# Nanobody against a virion structural protein: interface notes

These notes follow a nanobody (VHH) through a series of substitutions at its interface with a virion structural protein, or possibly one domain of it. Each mutant is built on the best design so far, called the baseline. The effect of each substitution is inferred from how a structure prediction model scores the interface, so structures and outcomes alike are computed, not measured.

Target, virion structural protein: MIIKLSPYAPLPGSDERLVLARVGEVLTVNGQSFDFTPLPEGGELPAEAIGSEWFAGPVVRREGRLEFSLRLPLADGASAAARFPEPMLIEADGPVELPR

Starting nanobody, the first baseline: DVQLQASGGGSVQAGGSLRLSCVASQNLSFSAALGWYRQVPGSQRERVALIWFRYIEYAGSVEGRFTISRDNAKNSIYLQMNNLKPEDSAVYYCRARGRGDYWGQGTQVTVSS

Folding the sequences together gives this model.
Amino acid sequence: MIIKLSPYAPLPGSDERLVLARVGEVLTVNGQSFDFTPLPEGGELPAEAIGSEWFAGPVVRREGRLEFSLRLPLADGASAAARFPEPMLIEADGPVELPR
Amino acid sequence: DVQLQASGGGSVQAGGSLRLSCVASQNLSFSAALGWYRQVPGSQRERVALIWFRYIEYAGSVEGRFTISRDNAKNSIYLQMNNLKPEDSAVYYCRARGRGDYWGQGTQVTVSS
Repeated sequence: MIIKLSPYAPLPGSDERLVLARVGEVLTVNGQSFDFTPLPEGGELPAEAIGSEWFAGPVVRREGRLEFSLRLPLADGASAAARFPEPMLIEADGPVELPR
Repeated sequence: DVQLQASGGGSVQAGGSLRLSCVASQNLSFSAALGWYRQVPGSQRERVALIWFRYIEYAGSVEGRFTISRDNAKNSIYLQMNNLKPEDSAVYYCRARGRGDYWGQGTQVTVSS
């Protein structure tokens, strides 16, 4: 999986957090599982079709890999890595470590 | 394992309507890709309708006449077929795809002139 992050500043007093985990081609976003196994090579699923505000762009499959664009809520004092995140290559199952 | 049971096929005159139903043996994930396919002898199966998340797609030959829907409470997928034509005659199959890839047994639709 390739995960692109789109950082944003939550409203004051908000405690919005993004918690990700991977199992194969299933991405769990804040406890909700999204199975993209049906997406064919070269296929694209628009973000609005997914029904989750956590997706900032389409989900695509390129060269056998799923590519996601997710919104990243910034905490107070967020690092440069969180404010300007690089795309992440995720090859292992389990929790996904996000920049803080 | 998920088992899919398709029903609602039959014979109808051109211009008529049929509603196909497909019942799953267990809850279908909201992320499962659900579809209806049809096959005439000597041809490959063709997808006529897909519903996946909020995405809905139809084959051009049936768009405006067929409607796919799902009822999560009944673990069911439907295909409403209106203004049927003789070329819609086929065996119709439902499919659920996600962690597994499951097909229903076919139901015959025959449209007479």

## The site and the starting contacts

Residues are numbered sequentially along each chain shown, not by an antibody scheme.

The target offers a mostly greasy surface, with Phe34, Phe36, Pro38, Leu39, Leu45 and Ile50 exposed to the binder. Asp35 sits among them as an acidic, hydrogen-bonding spot, and Ala49 and Gly51 form a small-residue edge.

In the starting model, the binder's CDR1 supplies Phe30, Ser31 and Ala33. CDR2 supplies Trp52, Phe53, Arg54 and Tyr55, with Trp52 and Phe53 covering most of the greasy surface. CDR3 supplies Arg97, next to target Pro38, and Arg99, next to target Asp35.

## CDR3 positions 97 and 99

The first mutant is p.Arg97Gln/p.Arg99Ala. It ranks level with the baseline, which stays as it is. Gln97 still packs on target Pro38, as Arg97 does. Position 99 keeps its hydrogen bond to target Asp35, because that bond comes from the binder's backbone and not from the arginine side chain. With the same contacts present before and after, a neutral result is unsurprising, though two opposing effects could also cancel.

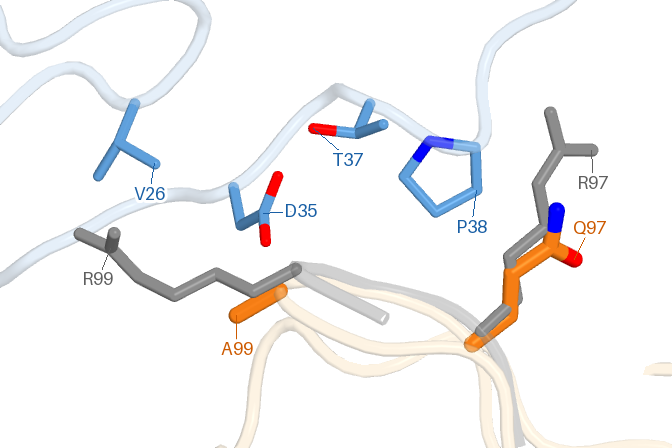
Close-up of p.Arg97Gln/p.Arg99Ala, with the old side chains in gray, the new ones in orange and target residues Val26, Asp35, Thr37 and Pro38 in blue. Only one of the repeated predictions is pictured each time, with dashes for its possible hydrogen bonds; only those that persist from model to model count as bonds in the text.

## Phe30, Arg54 and Tyr55 at the rim

In p.Phe30Leu, a CDR1 substitution, predicted affinity decreases, and the baseline is kept. Phe30 lies against target Gln32, Ser33 and Phe34, whereas the model cannot settle Leu30 in a reliable position. Leucine is greasy but has no aromatic ring, which probably makes it a poorer partner for Phe34.

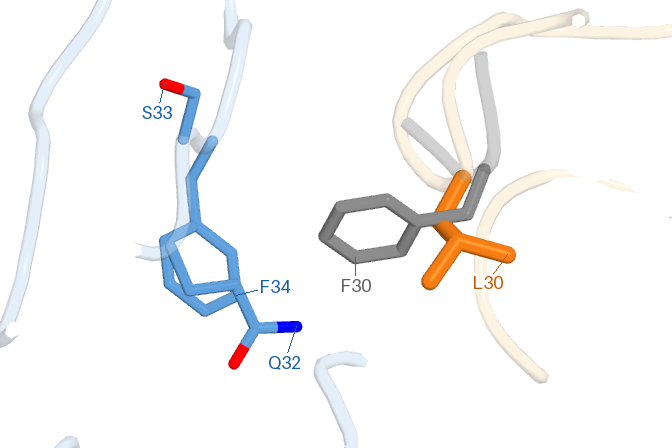
Close-up of p.Phe30Leu beside target residues Gln32, Ser33 and Phe34.

The next mutant, p.Arg54Thr, changes CDR2 and is inferior by the score, so the baseline stands. Arg54 packs on target Ala49 and Gly51, and its backbone hydrogen-bonds with the backbone of Ala49. Neither contact can be read with confidence once threonine is there. Threonine is much shorter, so it likely has less to lay against this edge.

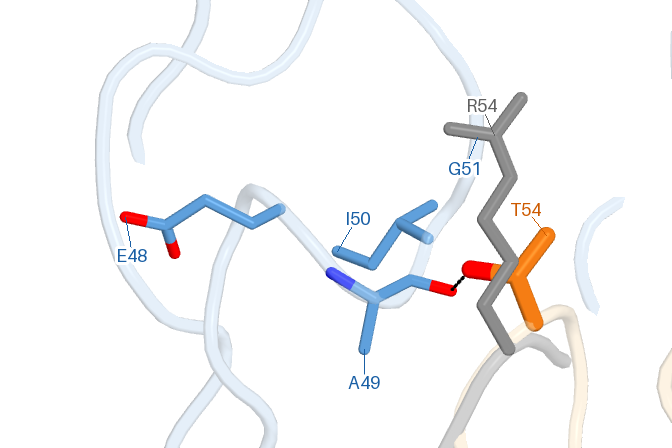
Close-up of p.Arg54Thr beside target residues Glu48, Ala49, Ile50 and Gly51.

With p.Tyr55His, also in CDR2, the mutant ranks lower than the baseline and is not carried forward. Tyr55 packs on target Leu45, while the placement of His55 is uncertain. Histidine is the more polar side chain, which may suit a greasy leucine less well.

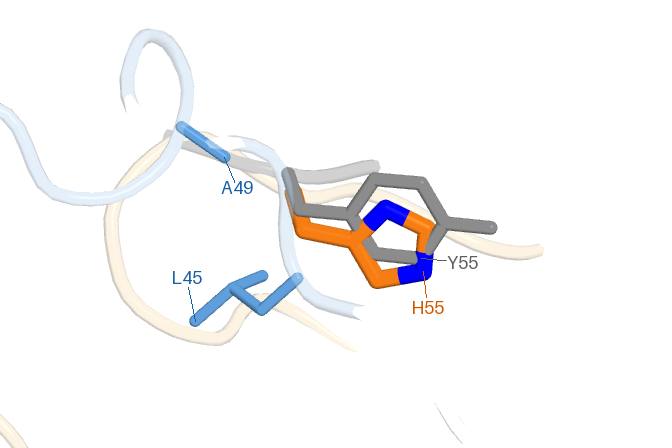
Close-up of p.Tyr55His beside target residues Leu45 and Ala49.

## CDR3 from position 97 to 100

Position 99 returns as p.Arg99Thr, alone this time. The substitution is expected to enhance affinity, and the mutant becomes the baseline. The backbone hydrogen bond to target Asp35 remains, and the threonine side chain adds a second one to the same residue. A small hydroxyl-bearing side chain seems to use this acidic spot better than arginine, whose side chain shows no bond to Asp35 in the model.

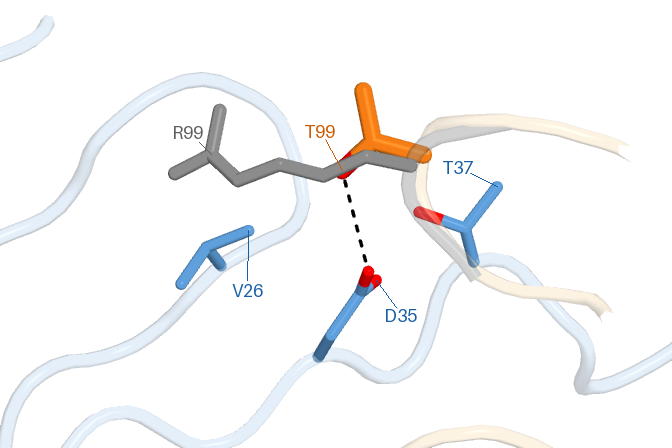
Close-up of p.Arg99Thr beside target residues Val26, Asp35 and Thr37.

One residue along, p.Gly100Asn ranks higher than the baseline and replaces it. Neither Gly100 nor Asn100 has a steady contact with the target, so the contacts do not explain the gain.

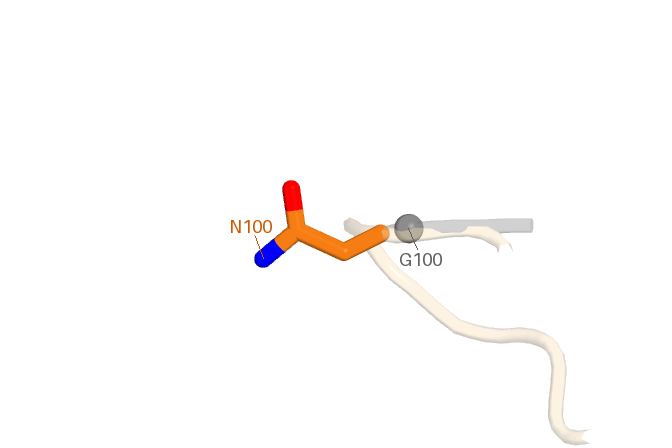
Close-up of p.Gly100Asn, where no target residue is close enough to be drawn.

The mutant p.Ala32Thr/p.Arg97Trp pairs a CDR1 substitution with one in CDR3. It is superior by the score and becomes the baseline. Position 32 touches nothing steadily before or after. Position 97 packs on target Pro38 in both models, now through a broad aromatic ring, a kind of surface that often sits well against proline. Phe30 loses its contact with target Ser33 along the way. Tryptophan is the likelier source of the gain, but the two substitutions are not tested apart.

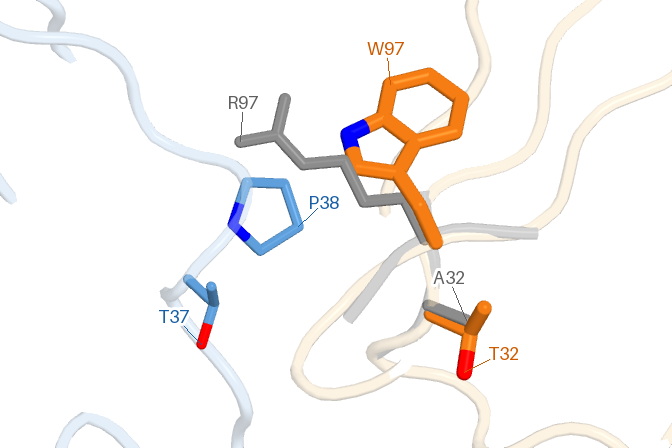
Close-up of p.Ala32Thr/p.Arg97Trp beside target residues Thr37 and Pro38.

## The greasy surface and Asp35

In p.Phe30Pro/p.Trp52Gln, predicted affinity decreases sharply, and the baseline is unchanged. Phe30 packs on target Gln32 and Phe34, and Trp52 covers Phe36, Pro38, Leu39 and Leu45. Neither replacement is placed with any certainty. Both substitutions remove an aromatic ring from a greasy surface, which probably hurts, but the share due to each is unknown.

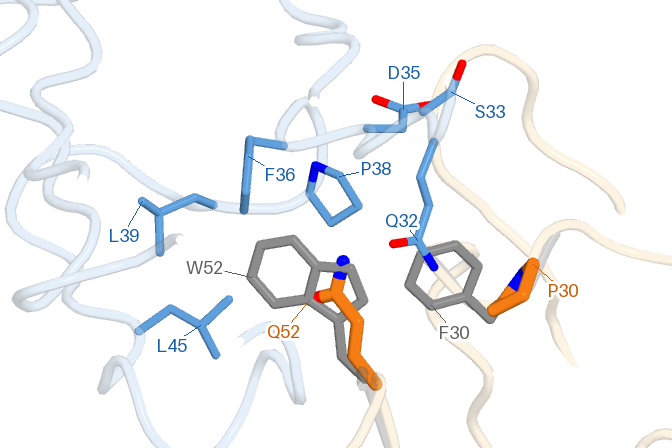
The p.Phe30Pro/p.Trp52Gln mutant laid onto the earlier design's pose, with target residues Gln32, Ser33, Asp35, Phe36, Pro38, Leu39 and Leu45.

Position 99 is changed again in p.Thr99Asp, which ranks far lower than the baseline and is dropped. The backbone hydrogen bond to target Asp35 survives and another forms to Thr37, but the side-chain bond to Asp35 is gone. In its place, one acidic side chain sits close to another, and repulsion between like charges is the probable cause.

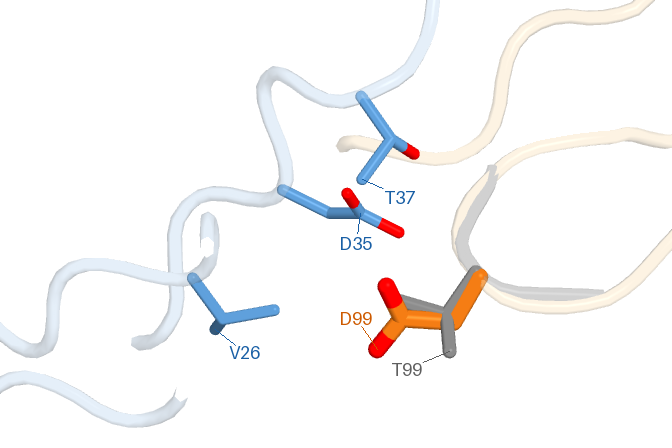
Close-up of p.Thr99Asp beside target residues Val26, Asp35 and Thr37.

The mutant p.Phe30Leu/p.Gly98Tyr spans CDR1 and CDR3. It is inferior by a wide margin, leaving the baseline in place. Leu30 again has no dependable position. Gly98 only grazes target Asp35, Thr37 and Pro38, and Tyr98 is not reliably placed either. Leucine alone already ranks lower in the starting design; a bulky tyrosine in place of glycine may add crowding, though this pair cannot show it.

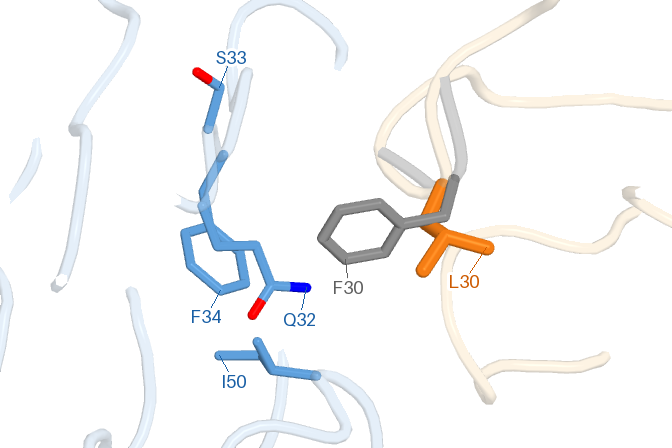
Close-up of p.Phe30Leu from the p.Phe30Leu/p.Gly98Tyr mutant, beside target residues Gln32, Ser33, Phe34 and Ile50.

In CDR2, p.Phe53Ile/p.Tyr55Gln is expected to reduce affinity strongly, and the baseline holds. Phe53 packs on target Phe34, Phe36, Leu45 and Ile50, but Ile53 reaches only Ile50. Gln55 still touches Leu45, as Tyr55 does. The lost coverage at position 53 is the clearest difference, and isoleucine's shorter side chain fits that picture, although glutamine may contribute.

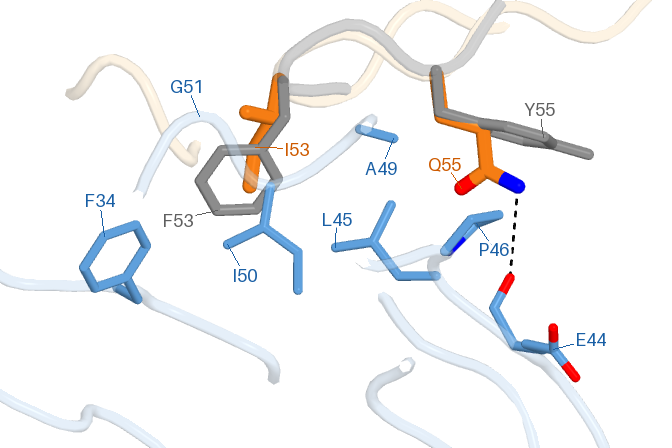
Close-up of p.Phe53Ile/p.Tyr55Gln beside target residues Phe34, Glu44, Leu45, Pro46, Ala49, Ile50 and Gly51.

Two neighbors in CDR1 change in p.Phe30His/p.Ser31Ala. This mutant ranks far below the baseline, which stays. His30 keeps the packing on target Gln32 and Phe34 and even gains a side-chain hydrogen bond to the backbone of Ser33. Ala31 still packs on Phe34 and Asp35 but, having no hydroxyl, loses the hydrogen bond that Ser31 makes to the backbone of Asp35. That loss is a plausible reason, yet the polar histidine could also be at fault.

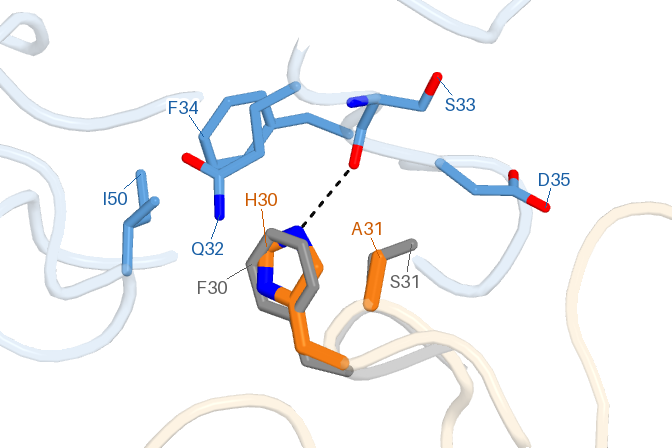
Close-up of p.Phe30His/p.Ser31Ala beside target residues Gln32, Ser33, Phe34, Asp35 and Ile50.

## CDR2 positions 53 and 55, and their CDR1 neighbors

Positions 53 and 55 change together again in p.Phe53Met/p.Tyr55Ala. Predicted affinity increases, and this mutant is the new baseline. Met53 keeps all four of Phe53's contacts, with target Phe34, Phe36, Leu45 and Ile50. Ala55 has only a faint touch on Leu45 and Ala49. Phe30 now packs on Ile50 and no longer on Gln32. A long, greasy methionine evidently can cover this surface, but which substitution brings the gain is not resolved.

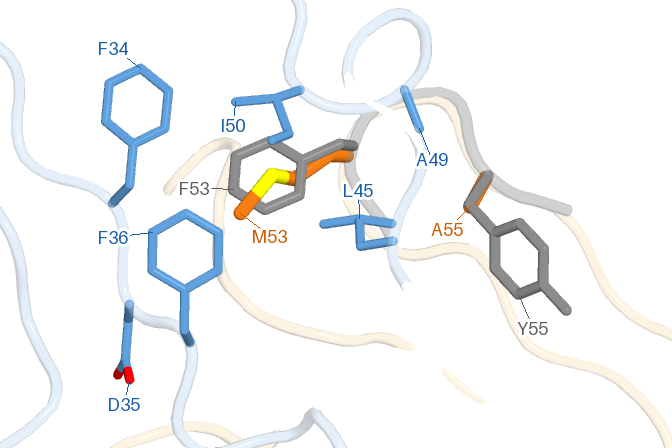
Close-up of p.Phe53Met/p.Tyr55Ala beside target residues Phe34, Asp35, Phe36, Leu45, Ala49 and Ile50.

The mutant p.Phe30Trp/p.Gly98Thr is much inferior by the score and is not kept. Trp30 packs on target Phe34 as well as Ile50 and adds a side-chain hydrogen bond to the backbone of Ile50. Thr98 packs on Asp35. Meanwhile Thr99, itself unchanged, loses both of its hydrogen bonds to Asp35. Those losses may outweigh the new contacts; bulk added beside Thr99 could be responsible, but the pair leaves this open.

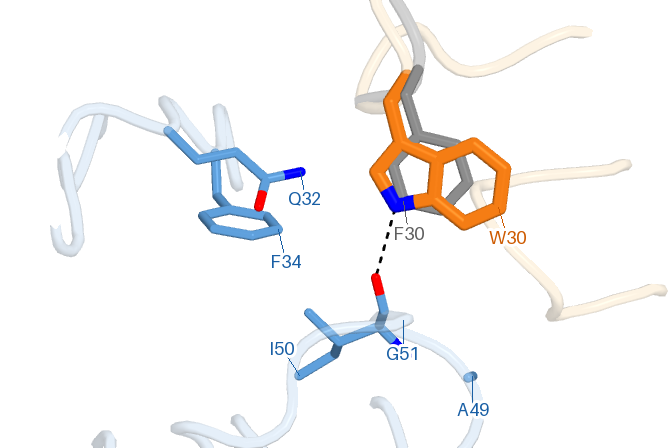
Close-up of p.Phe30Trp from the p.Phe30Trp/p.Gly98Thr mutant, beside target residues Gln32, Phe34, Ala49, Ile50 and Gly51.

For p.Phe30Leu/p.Trp52Ile, predicted affinity falls heavily, and the baseline remains. Phe30's packing on target Ile50 and Trp52's broad contact with Phe36, Pro38, Leu39 and Leu45 both disappear from the reliable part of the model. Isoleucine is greasy but far smaller than tryptophan, so it probably cannot cover the same area.

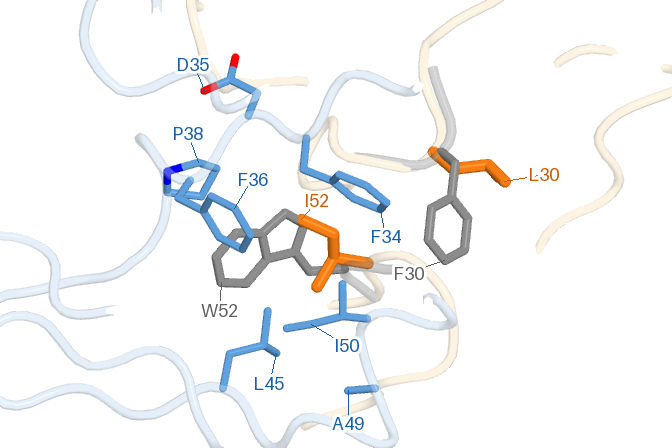
The p.Phe30Leu/p.Trp52Ile mutant laid onto the earlier design's pose, with target residues Phe34, Asp35, Phe36, Pro38, Leu45, Ala49 and Ile50.

In p.Ser31Val/p.Ala33Gly, both substitutions lie in CDR1. The mutant ranks far lower, and the baseline is retained. Ser31's packing and its hydrogen bond to the backbone of target Asp35 are no longer seen, nor is Ala33's packing on Pro38. Valine cannot make the side-chain hydrogen bond, a likely part of the loss; the effect of glycine is not separable.

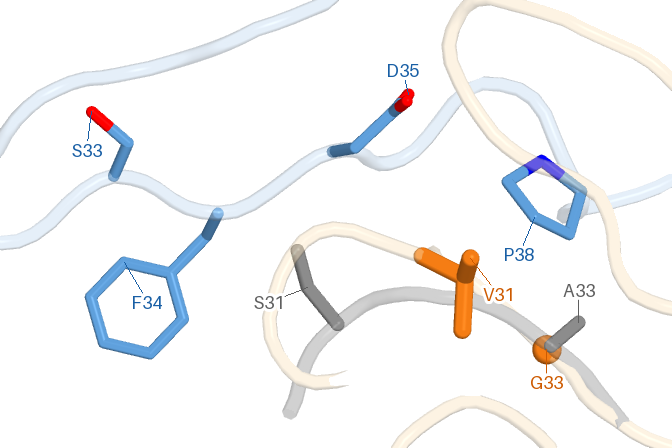
The p.Ser31Val/p.Ala33Gly mutant laid onto the earlier design's pose, with target residues Ser33, Phe34, Asp35 and Pro38.

## The best design and what the site wants

The last baseline is the overall best: the p.Phe53Met/p.Tyr55Ala mutant, which also carries p.Ala32Thr, p.Arg97Trp, p.Arg99Thr and p.Gly100Asn. It ranks far above the starting design, and its interface is modelled with confidence.

Final nanobody: DVQLQASGGGSVQAGGSLRLSCVASQNLSFSTALGWYRQVPGSQRERVALIWMRAIEYAGSVEGRFTISRDNAKNSIYLQMNNLKPEDSAVYYCRAWGTNDYWGQGTQVTVSS

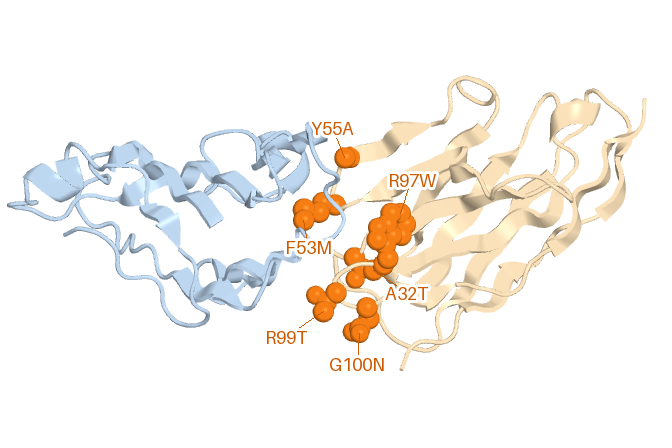
The whole final complex, with the target in pale blue, the binder in pale orange and the side chains that differ from the start as orange spheres.

The predictions favor a binder that covers the greasy surface with large side chains and meets Asp35 with small, uncharged hydrogen-bonding ones. At position 52, tryptophan spans Phe36, Pro38, Leu39 and Leu45, and both mutants without it rank far lower, though each also changes Phe30. At 53, methionine or phenylalanine covers the surface, while isoleucine appears too short. Position 30 favors phenylalanine: leucine is worse on its own, and proline, histidine and tryptophan all appear in poorly ranked pairs.

Around Asp35, serine at 31 and threonine at 99 supply side-chain hydrogen bonds. An acidic residue at 99 is best avoided, a lesson that rests on a single substitution. Next to Pro38, tryptophan at 97 looks favorable and alanine at 33 is worth keeping, both with the doubt that comes from paired changes.

Arginine at 54 is preferred to threonine along the Ala49 and Gly51 edge. Position 55 tolerates alanine alongside Met53, whereas histidine ranks lower there and glutamine does so in a pair. Glycine at 98 is the safer choice, since both mutants that replace it rank far lower, again in pairs. Asparagine at 100 helps by the score for reasons the contacts do not show.